The target is the putative Se/S carrier protein-like domain-containing protein from Bacillota.

Target sequence: MEEYLITARSVTHAQRMAQALERRGLHTVVARAPMGLTGKGCGYVLRLRGREKAAAAWGLLREMGFSPAQVFQRWDDGYSEVEL

Starting nanobody, numbered sequentially along the chain: QVQLQESGGGLVQPGGSLRLSCAASGFTFSDYGMSWVRQAPGEGREWVSYITPRSGRTYYADSVKGRFTIARDNVKNTLYLLMDSLKSDDTAVYYCARARFIFNEGNVFINVDVWGQGTQVTVSS

Backbone model:
Amino acid sequence: MEEYLITARSVTHAQRMAQALERRGLHTVVARAPMGLTGKGCGYVLRLRGREKAAAAWGLLREMGFSPAQVFQRWDDGYSEVEL
Amino acid sequence: QVQLQESGGGLVQPGGSLRLSCAASGFTFSDYGMSWVRQAPGEGREWVSYITPRSGRTYYADSVKGRFTIARDNVKNTLYLLMDSLKSDDTAVYYCARARFIFNEGNVFINVDVWGQGTQVTVSS
Repeated sequence: MEEYLITARSVTHAQRMAQALERRGLHTVVARAPMGLTGKGCGYVLRLRGREKAAAAWGLLREMGFSPAQVFQRWDDGYSEVEL
Repeated sequence: QVQLQESGGGLVQPGGSLRLSCAASGFTFSDYGMSWVRQAPGEGREWVSYITPRSGRTYYADSVKGRFTIARDNVKNTLYLLMDSLKSDDTAVYYCARARFIFNEGNVFINVDVWGQGTQVTVSS
């Protein structure tokens, strides 16, 4: 439905962020970033469903000192950057 | 009903400056991406600039980069385009648009769902 992607610099960074969110009760899926999303052709994202969950995750990650760069929302024709 | 109303166009000399405004109503302005698109006489529409929802990232066409600045005021529900160092090639009708900047398979394009009426900018010596 409302899929959101939070970008990470590496698989290790994504895994650490996902683990930290899990300890706070927020379940996410670590996946490879869609082509072109991170500009390098290779990258990782945390996948979440729903705006409220995505906003909570974004806020917690920043509060905990992680540096997620961008958030994207899924549309029928691709991904569009949003700010939560 | 969603409405976008542009203003601030006019006649200006080369090297001059203008500020375009776009008043938005009928939707939660801060939740939407916004864009400026222009159309010169006898030509198709050309994307100019985009700003993400809230106070997000800005994007510019190469032809205006460094000269134009897009900005939004989410309290006043107003989109702006500050145009400096204007050239005759900038002569066009400028449209405010509610839009999404779409990333798909390494490509980037703009998807407009609401257009404004346009405001004329004429750069002439």

Every structure and every change in binding described here is predicted by computation, not measured.

What happens on swapping the binder's Phe101 to Leu, at a CDR3 position whose backbone hydrogen-bonds to target Ser80?

The candidate is predicted to bind much more tightly and becomes the running best. Leu101 keeps that bond, while binder Gly56 loses its backbone bond to target Glu83. These contacts do not explain the gain, though a smaller side chain may suit the loop.

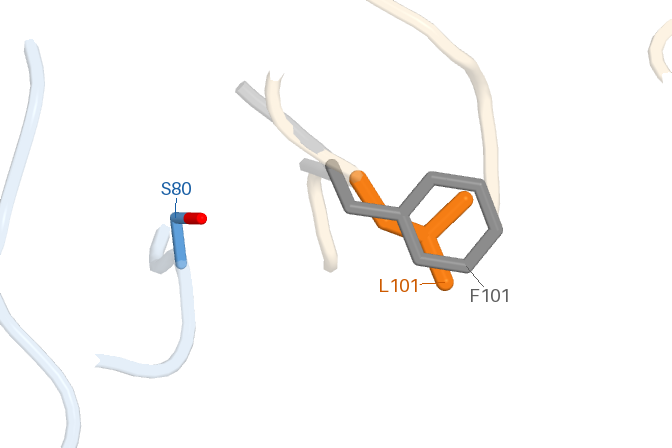
Phe101 to Leu beside target Ser80, with the old side chain gray, the new one orange and the target blue. Dashes in these pictures mark polar contacts in a single prediction; the text follows the consensus of the predictions, so the two can differ.

Binder Glu105 only grazes target Met35, and Ile110 has no lasting contact. Does it matter if a candidate swaps Glu105 to Leu and Ile110 to Gly?

Predicted binding is far weaker, and the binder cannot be placed reliably. Glycine may loosen CDR3, or leucine may be poorly suited to an exposed site, but the two effects cannot be separated.

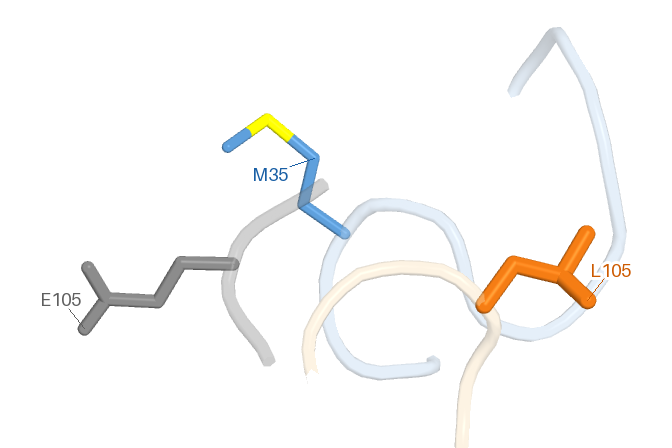
Glu105 to Leu, overlaid on the earlier pose near target Met35.

Binder Gly56 brushes target Glu83, while Phe103 rests against target Leu37 and Phe72 and pairs backbones with Tyr79. What follows from Gly56 to His with Phe103 to Arg?

This candidate is predicted to bind more weakly. His56 hydrogen-bonds to Glu83, and Arg103 keeps the Phe72 and Tyr79 contacts but trades packing against Leu37 for a bond to its backbone. The new polar contacts may not repay the lost hydrophobic one.

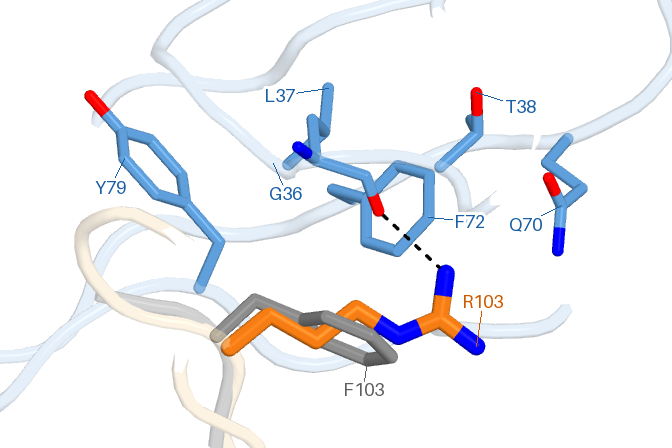
Phe103 to Arg among target Leu37, Phe72 and Tyr79.

How does Ile102 to Tyr fare, given that the binder's isoleucine lies against target Asp77 and Gly78?

Predicted binding becomes much weaker. Tyr102 leans on target Trp75 and Ser80 instead, and binder Phe103 loses contact with target Leu37. The ring is probably too large for the original spot and displaces the loop.

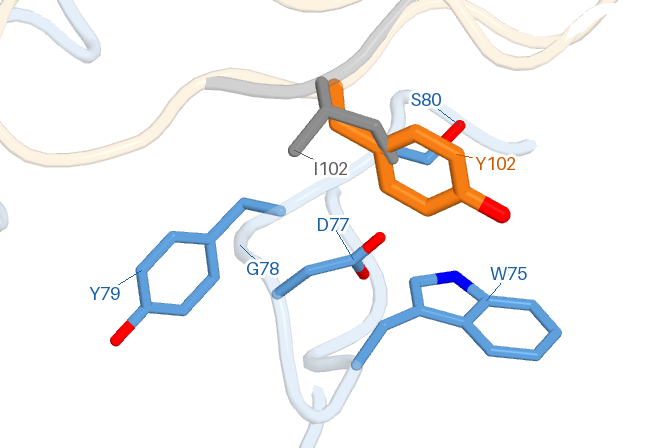
Ile102 to Tyr with target Trp75, Asp77, Gly78 and Ser80.

In CDR2, Arg54 touches target Glu83 and sits near the like charge of target Arg51. What does Arg54 to Lys do?

Predicted binding is essentially unchanged, so the running best keeps arginine. Lys54 still touches Glu83 and is no longer close to Arg51, which suggests that the repulsion costs little.

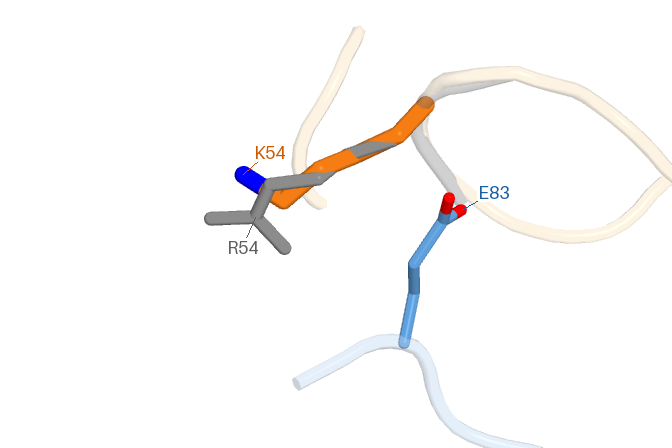
Arg54 to Lys beside target Glu83.

Binder Pro53 skims target Glu81 and Glu83, as Glu105 does target Met35. What comes of Pro53 to Gly with Glu105 to Pro?

The pair gives weaker predicted binding. Both new residues remain marginal contacts, but binder Leu101 loses its bond to target Ser80, and Phe103 leaves target Leu37. Altered backbone flexibility at either site could be responsible.

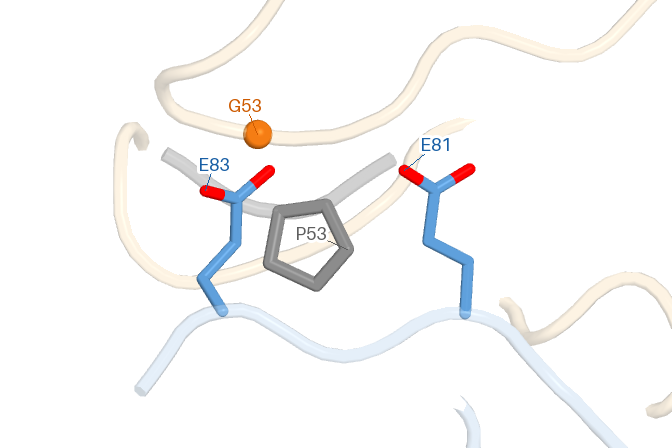
Pro53 to Gly near target Glu81 and Glu83.

What if Ile102 to Tyr is joined by Asn111 to Asp? The binder's isoleucine contacts target Asp77 and Gly78, and its asparagine hydrogen-bonds to Asp77.

The candidate is predicted to bind far more weakly, with no dependable arrangement on the target. Tyr102 is already costly alone, and Asp111 would plausibly add repulsion from Asp77.

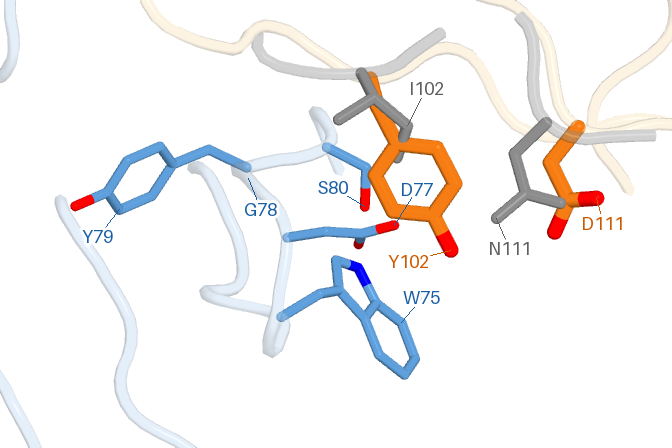
Ile102 to Tyr and Asn111 to Asp around target Trp75, Asp77 and Gly78.

What is the effect of Phe103 to Met, where the binder's ring meets target Leu37 and Phe72 and its backbone bonds to Tyr79?

Predicted binding is weaker, although Met103 retains all three contacts. A flexible chain probably covers this hydrophobic patch less well than a broad, rigid ring.

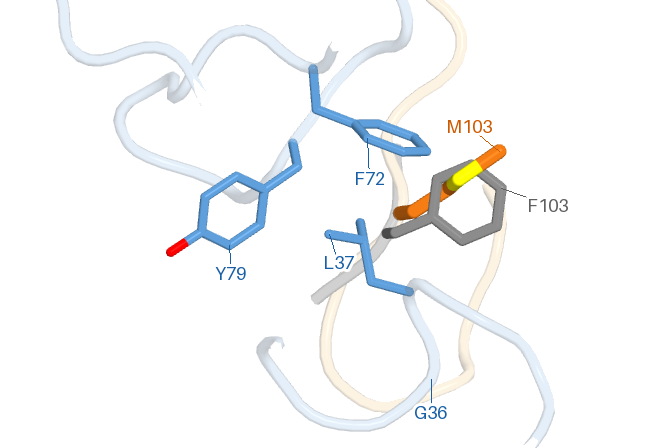
Phe103 to Met with target Leu37, Phe72 and Tyr79.

Binder Arg57 lies along target Gln70 and Glu81 and forms a salt bridge with the latter. How does Arg57 to Val compare?

It is predicted to bind more weakly. Val57 makes no persistent contact, though binder Arg54 gains hydrogen bonds to target Glu83. A short nonpolar side chain presumably offers the acidic Glu81 nothing.

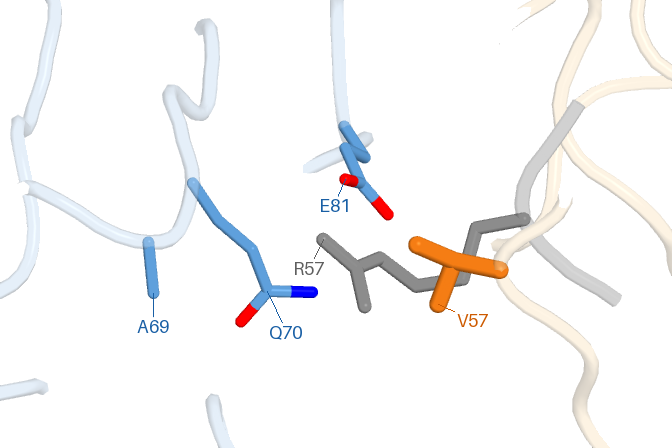
Arg57 to Val near target Ala69, Gln70 and Glu81.

Binder Gly106 shares a backbone hydrogen bond with target Met35. What does Gly106 to Trp bring?

Weaker binding is predicted. Trp106 has no stable hold on the target, and binder Asn104 stops packing against target Asp77 and Gly78. The close backbone approach may depend on glycine's small size or flexibility.

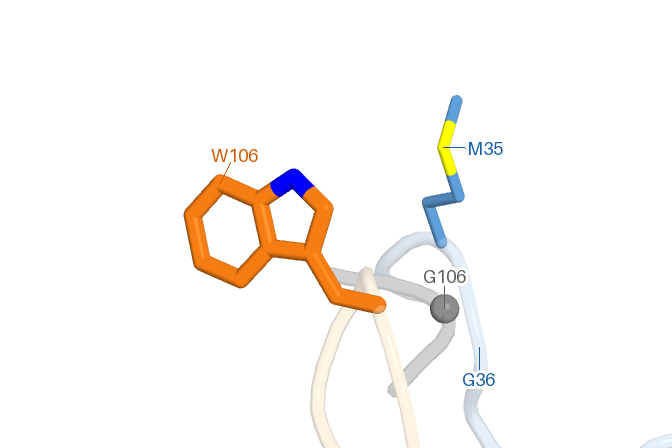
Gly106 to Trp beside target Met35 and Gly36.

Binder Asn104 nestles against target Asp77 and Gly78 and hydrogen-bonds to the Asp77 backbone. What happens with Asn104 to Met?

Predicted binding is much weaker. Met104 keeps the packing but not the bond, and binder Ile102 and Phe109 both lose contact with Asp77. The amide seems to anchor CDR3 on this turn of the target.

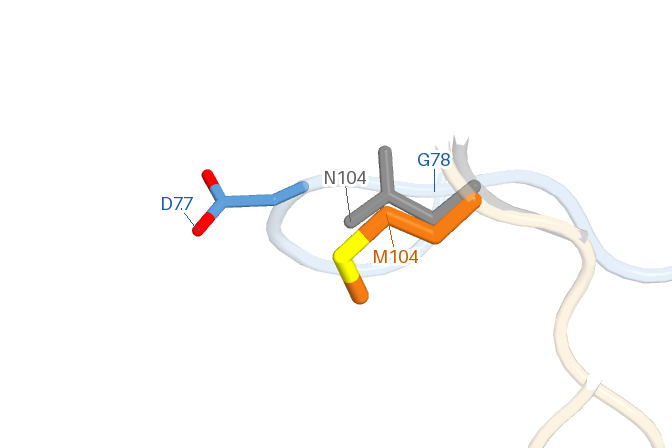
Asn104 to Met at target Asp77 and Gly78.

And Asn104 to Pro, starting from the same bond and packing at target Asp77 and Gly78?

This candidate is also predicted to bind far more weakly, and its placement is too uncertain to read contacts. Proline cannot donate a hydrogen bond and may also distort the loop.

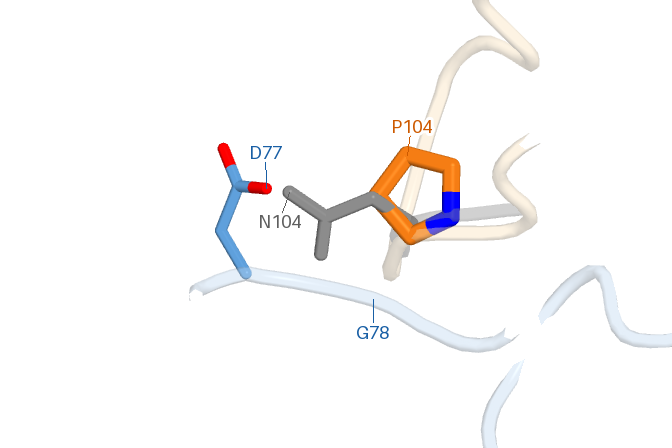
Asn104 to Pro at target Asp77 and Gly78.

Binder Phe109 rests on target Asp77, and Phe103 meets target Leu37, Phe72 and Tyr79. How does Phe103 to Met fare alongside Phe109 to Lys?

Predicted binding is weaker than for the running best. Lys109 forms a salt bridge with Asp77, but binder Asn104 and Asn111 lose their bonds to that residue. Met103 misses Leu37, and binder Gly106 lets go of target Met35. Lysine may disturb the existing network, though Met103 alone could account for the decline.

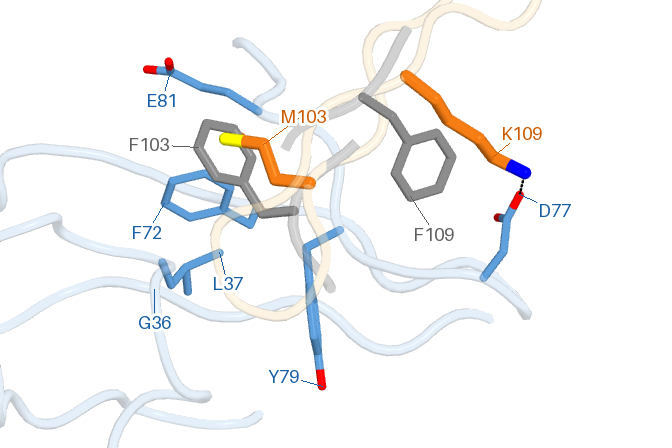
Phe103 to Met and Phe109 to Lys with target Leu37, Phe72, Asp77 and Tyr79.

What does Arg100 to Ile do, where the binder's arginine stretches across target Trp75 and Ser80?

The candidate is predicted to bind much more weakly. Ile100 hardly reaches either residue, and binder Leu101, Phe103 and Asn104 each lose a contact. Arginine's length and its flat, charged tip probably suit the tryptophan ring and help seat the loop.

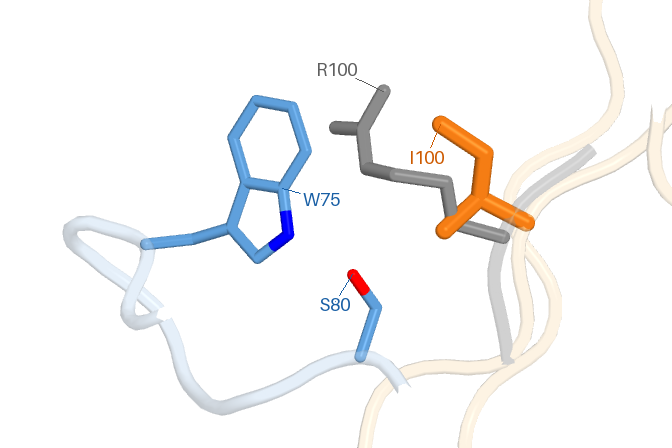
Arg100 to Ile beside target Trp75 and Ser80.

Binder Pro53 lightly touches target Glu81 and Glu83, while Arg57 contacts target Gln70 and pairs its charge with Glu81. What follows from Pro53 to Ser with Arg57 to Ser?

Predicted binding is stronger, and both swaps join the running best. Ser57 hydrogen-bonds to Glu81. Binder Thr52 and the backbones of Ser53 and Arg54 gain bonds to Glu83, while Ser55 loses one. Small polar residues may let CDR2 settle against the two glutamates, but neither swap is tested alone.

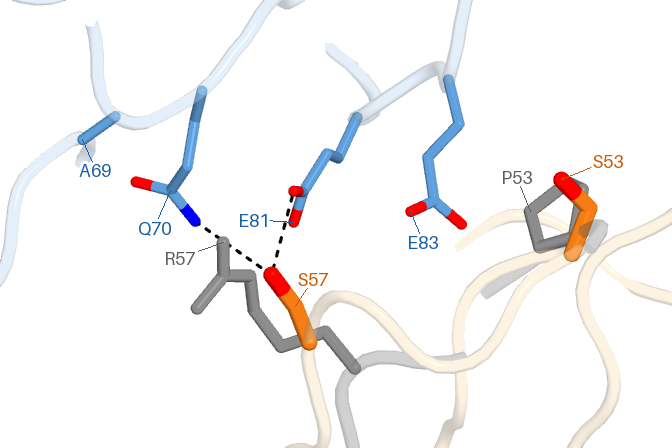
Pro53 to Ser and Arg57 to Ser near target Gln70, Glu81 and Glu83.

Binder Ile102 still lies against target Asp77 and Gly78. What about Ile102 to Val?

This candidate is predicted to bind more tightly and becomes the running best. Val102 keeps both contacts, and binder Arg100 gains a hydrogen bond to target Ser80. Together with the tyrosine result, this suggests a tight space that suits a compact side chain.

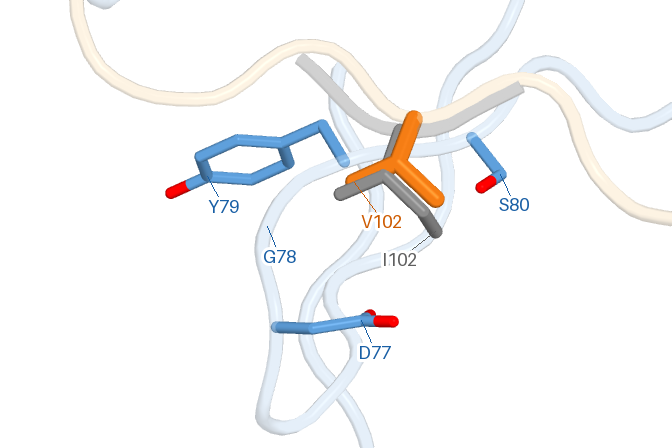
Ile102 to Val with target Asp77, Gly78 and Ser80.

With binder Ser57 bonded to target Glu81 and Val102 against target Asp77 and Gly78, what comes of Ser57 to Tyr plus Val102 to Ser?

Far weaker binding is predicted, and no trustworthy complex emerges. Tyrosine may crowd CDR2, serine may give up needed nonpolar packing, or both.

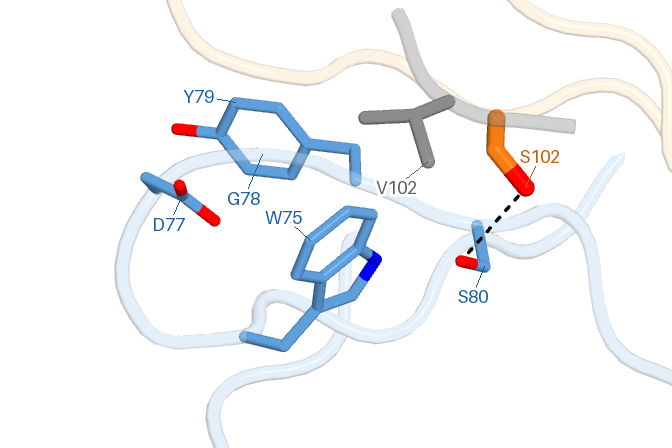
Val102 to Ser among target Trp75, Asp77, Gly78 and Ser80.

How does the running best respond to Gly106 to Ile, at the binder's backbone link to target Met35?

Predicted binding is much weaker. Ile106 makes no lasting contact, and binder Asn104 loses its packing against target Gly78. As with tryptophan, a bulky side chain appears incompatible with this backbone pairing.

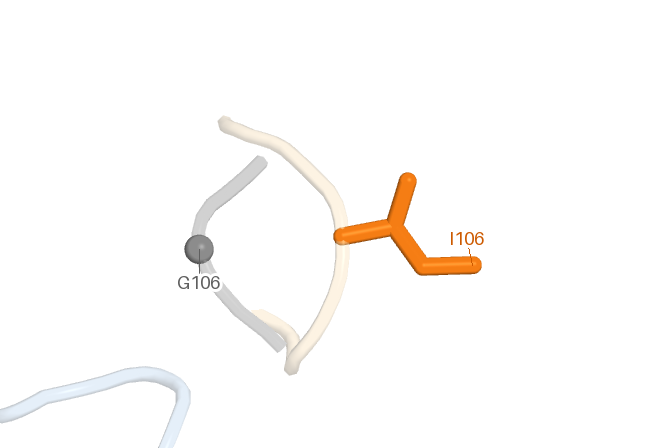
Gly106 to Ile, with the earlier binder overlaid on the new pose.

Binder Arg100 now lies on target Trp75, hydrogen-bonds to Ser80 and forms a salt bridge with Asp77, while the binder's Leu101 backbone also bonds to Ser80. What do Arg100 to His and Leu101 to Tyr do together?

The candidate is predicted to bind far more weakly, and its contacts cannot be assigned with confidence. Histidine is shorter than arginine and mostly neutral, while tyrosine restores a ring where leucine outperforms phenylalanine. Either could contribute.

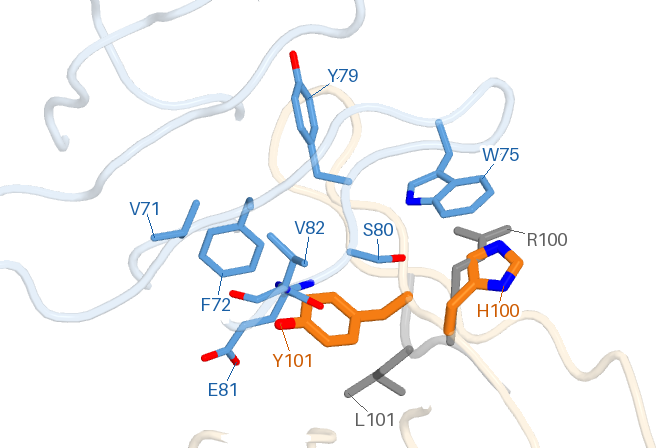
Arg100 to His and Leu101 to Tyr, overlaid on the earlier pose near target Phe72, Trp75 and Ser80.

The best design overall carries Pro53 to Ser, Arg57 to Ser, Phe101 to Leu and Ile102 to Val, and is predicted to bind much more tightly than the start.

Final sequence: QVQLQESGGGLVQPGGSLRLSCAASGFTFSDYGMSWVRQAPGEGREWVSYITSRSGSTYYADSVKGRFTIARDNVKNTLYLLMDSLKSDDTAVYYCARARLVFNEGNVFINVDVWGQGTQVTVSS

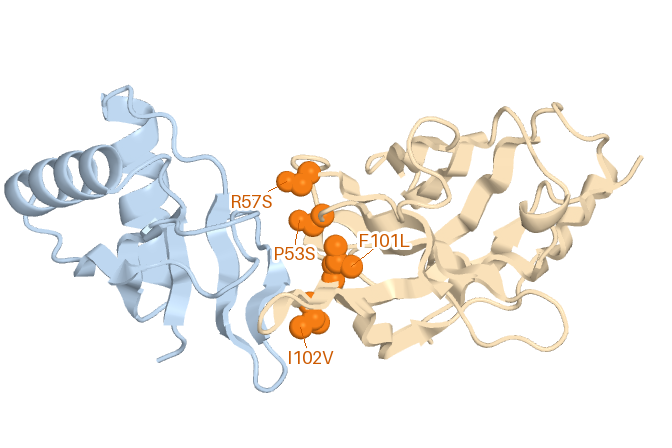
The whole final complex, with the target pale blue, the binder pale orange and the changed side chains as orange spheres.

Against this target, the predictions favor a CDR3 that combines backbone hydrogen bonds with closely sized side chains. They prefer a long, positive Arg100 at target Trp75, Asp77 and Ser80, leucine over phenylalanine at binder position 101, a compact Val102 at target Asp77 and Gly78, and an aromatic Phe103 on target Leu37 and Phe72. Binder Asn104 supplies an amide for the target's Asp77 backbone, and Gly106 allows backbone pairing with target Met35. Binder Phe109 and Asn111 also meet Asp77, though neither is varied alone. In CDR2, the favored arrangement is polar, with serines at 53 and 57 joining Thr52 and Tyr59 in hydrogen bonds to target Glu81 or Glu83.

The predictions disfavor bulk at binder positions 102 and 106, short nonpolar residues at 57 and 100, and loss of the ring at 103 or the amide at 104. A new salt bridge or hydrogen bond does not ensure stronger predicted binding when neighboring contacts are lost along with it.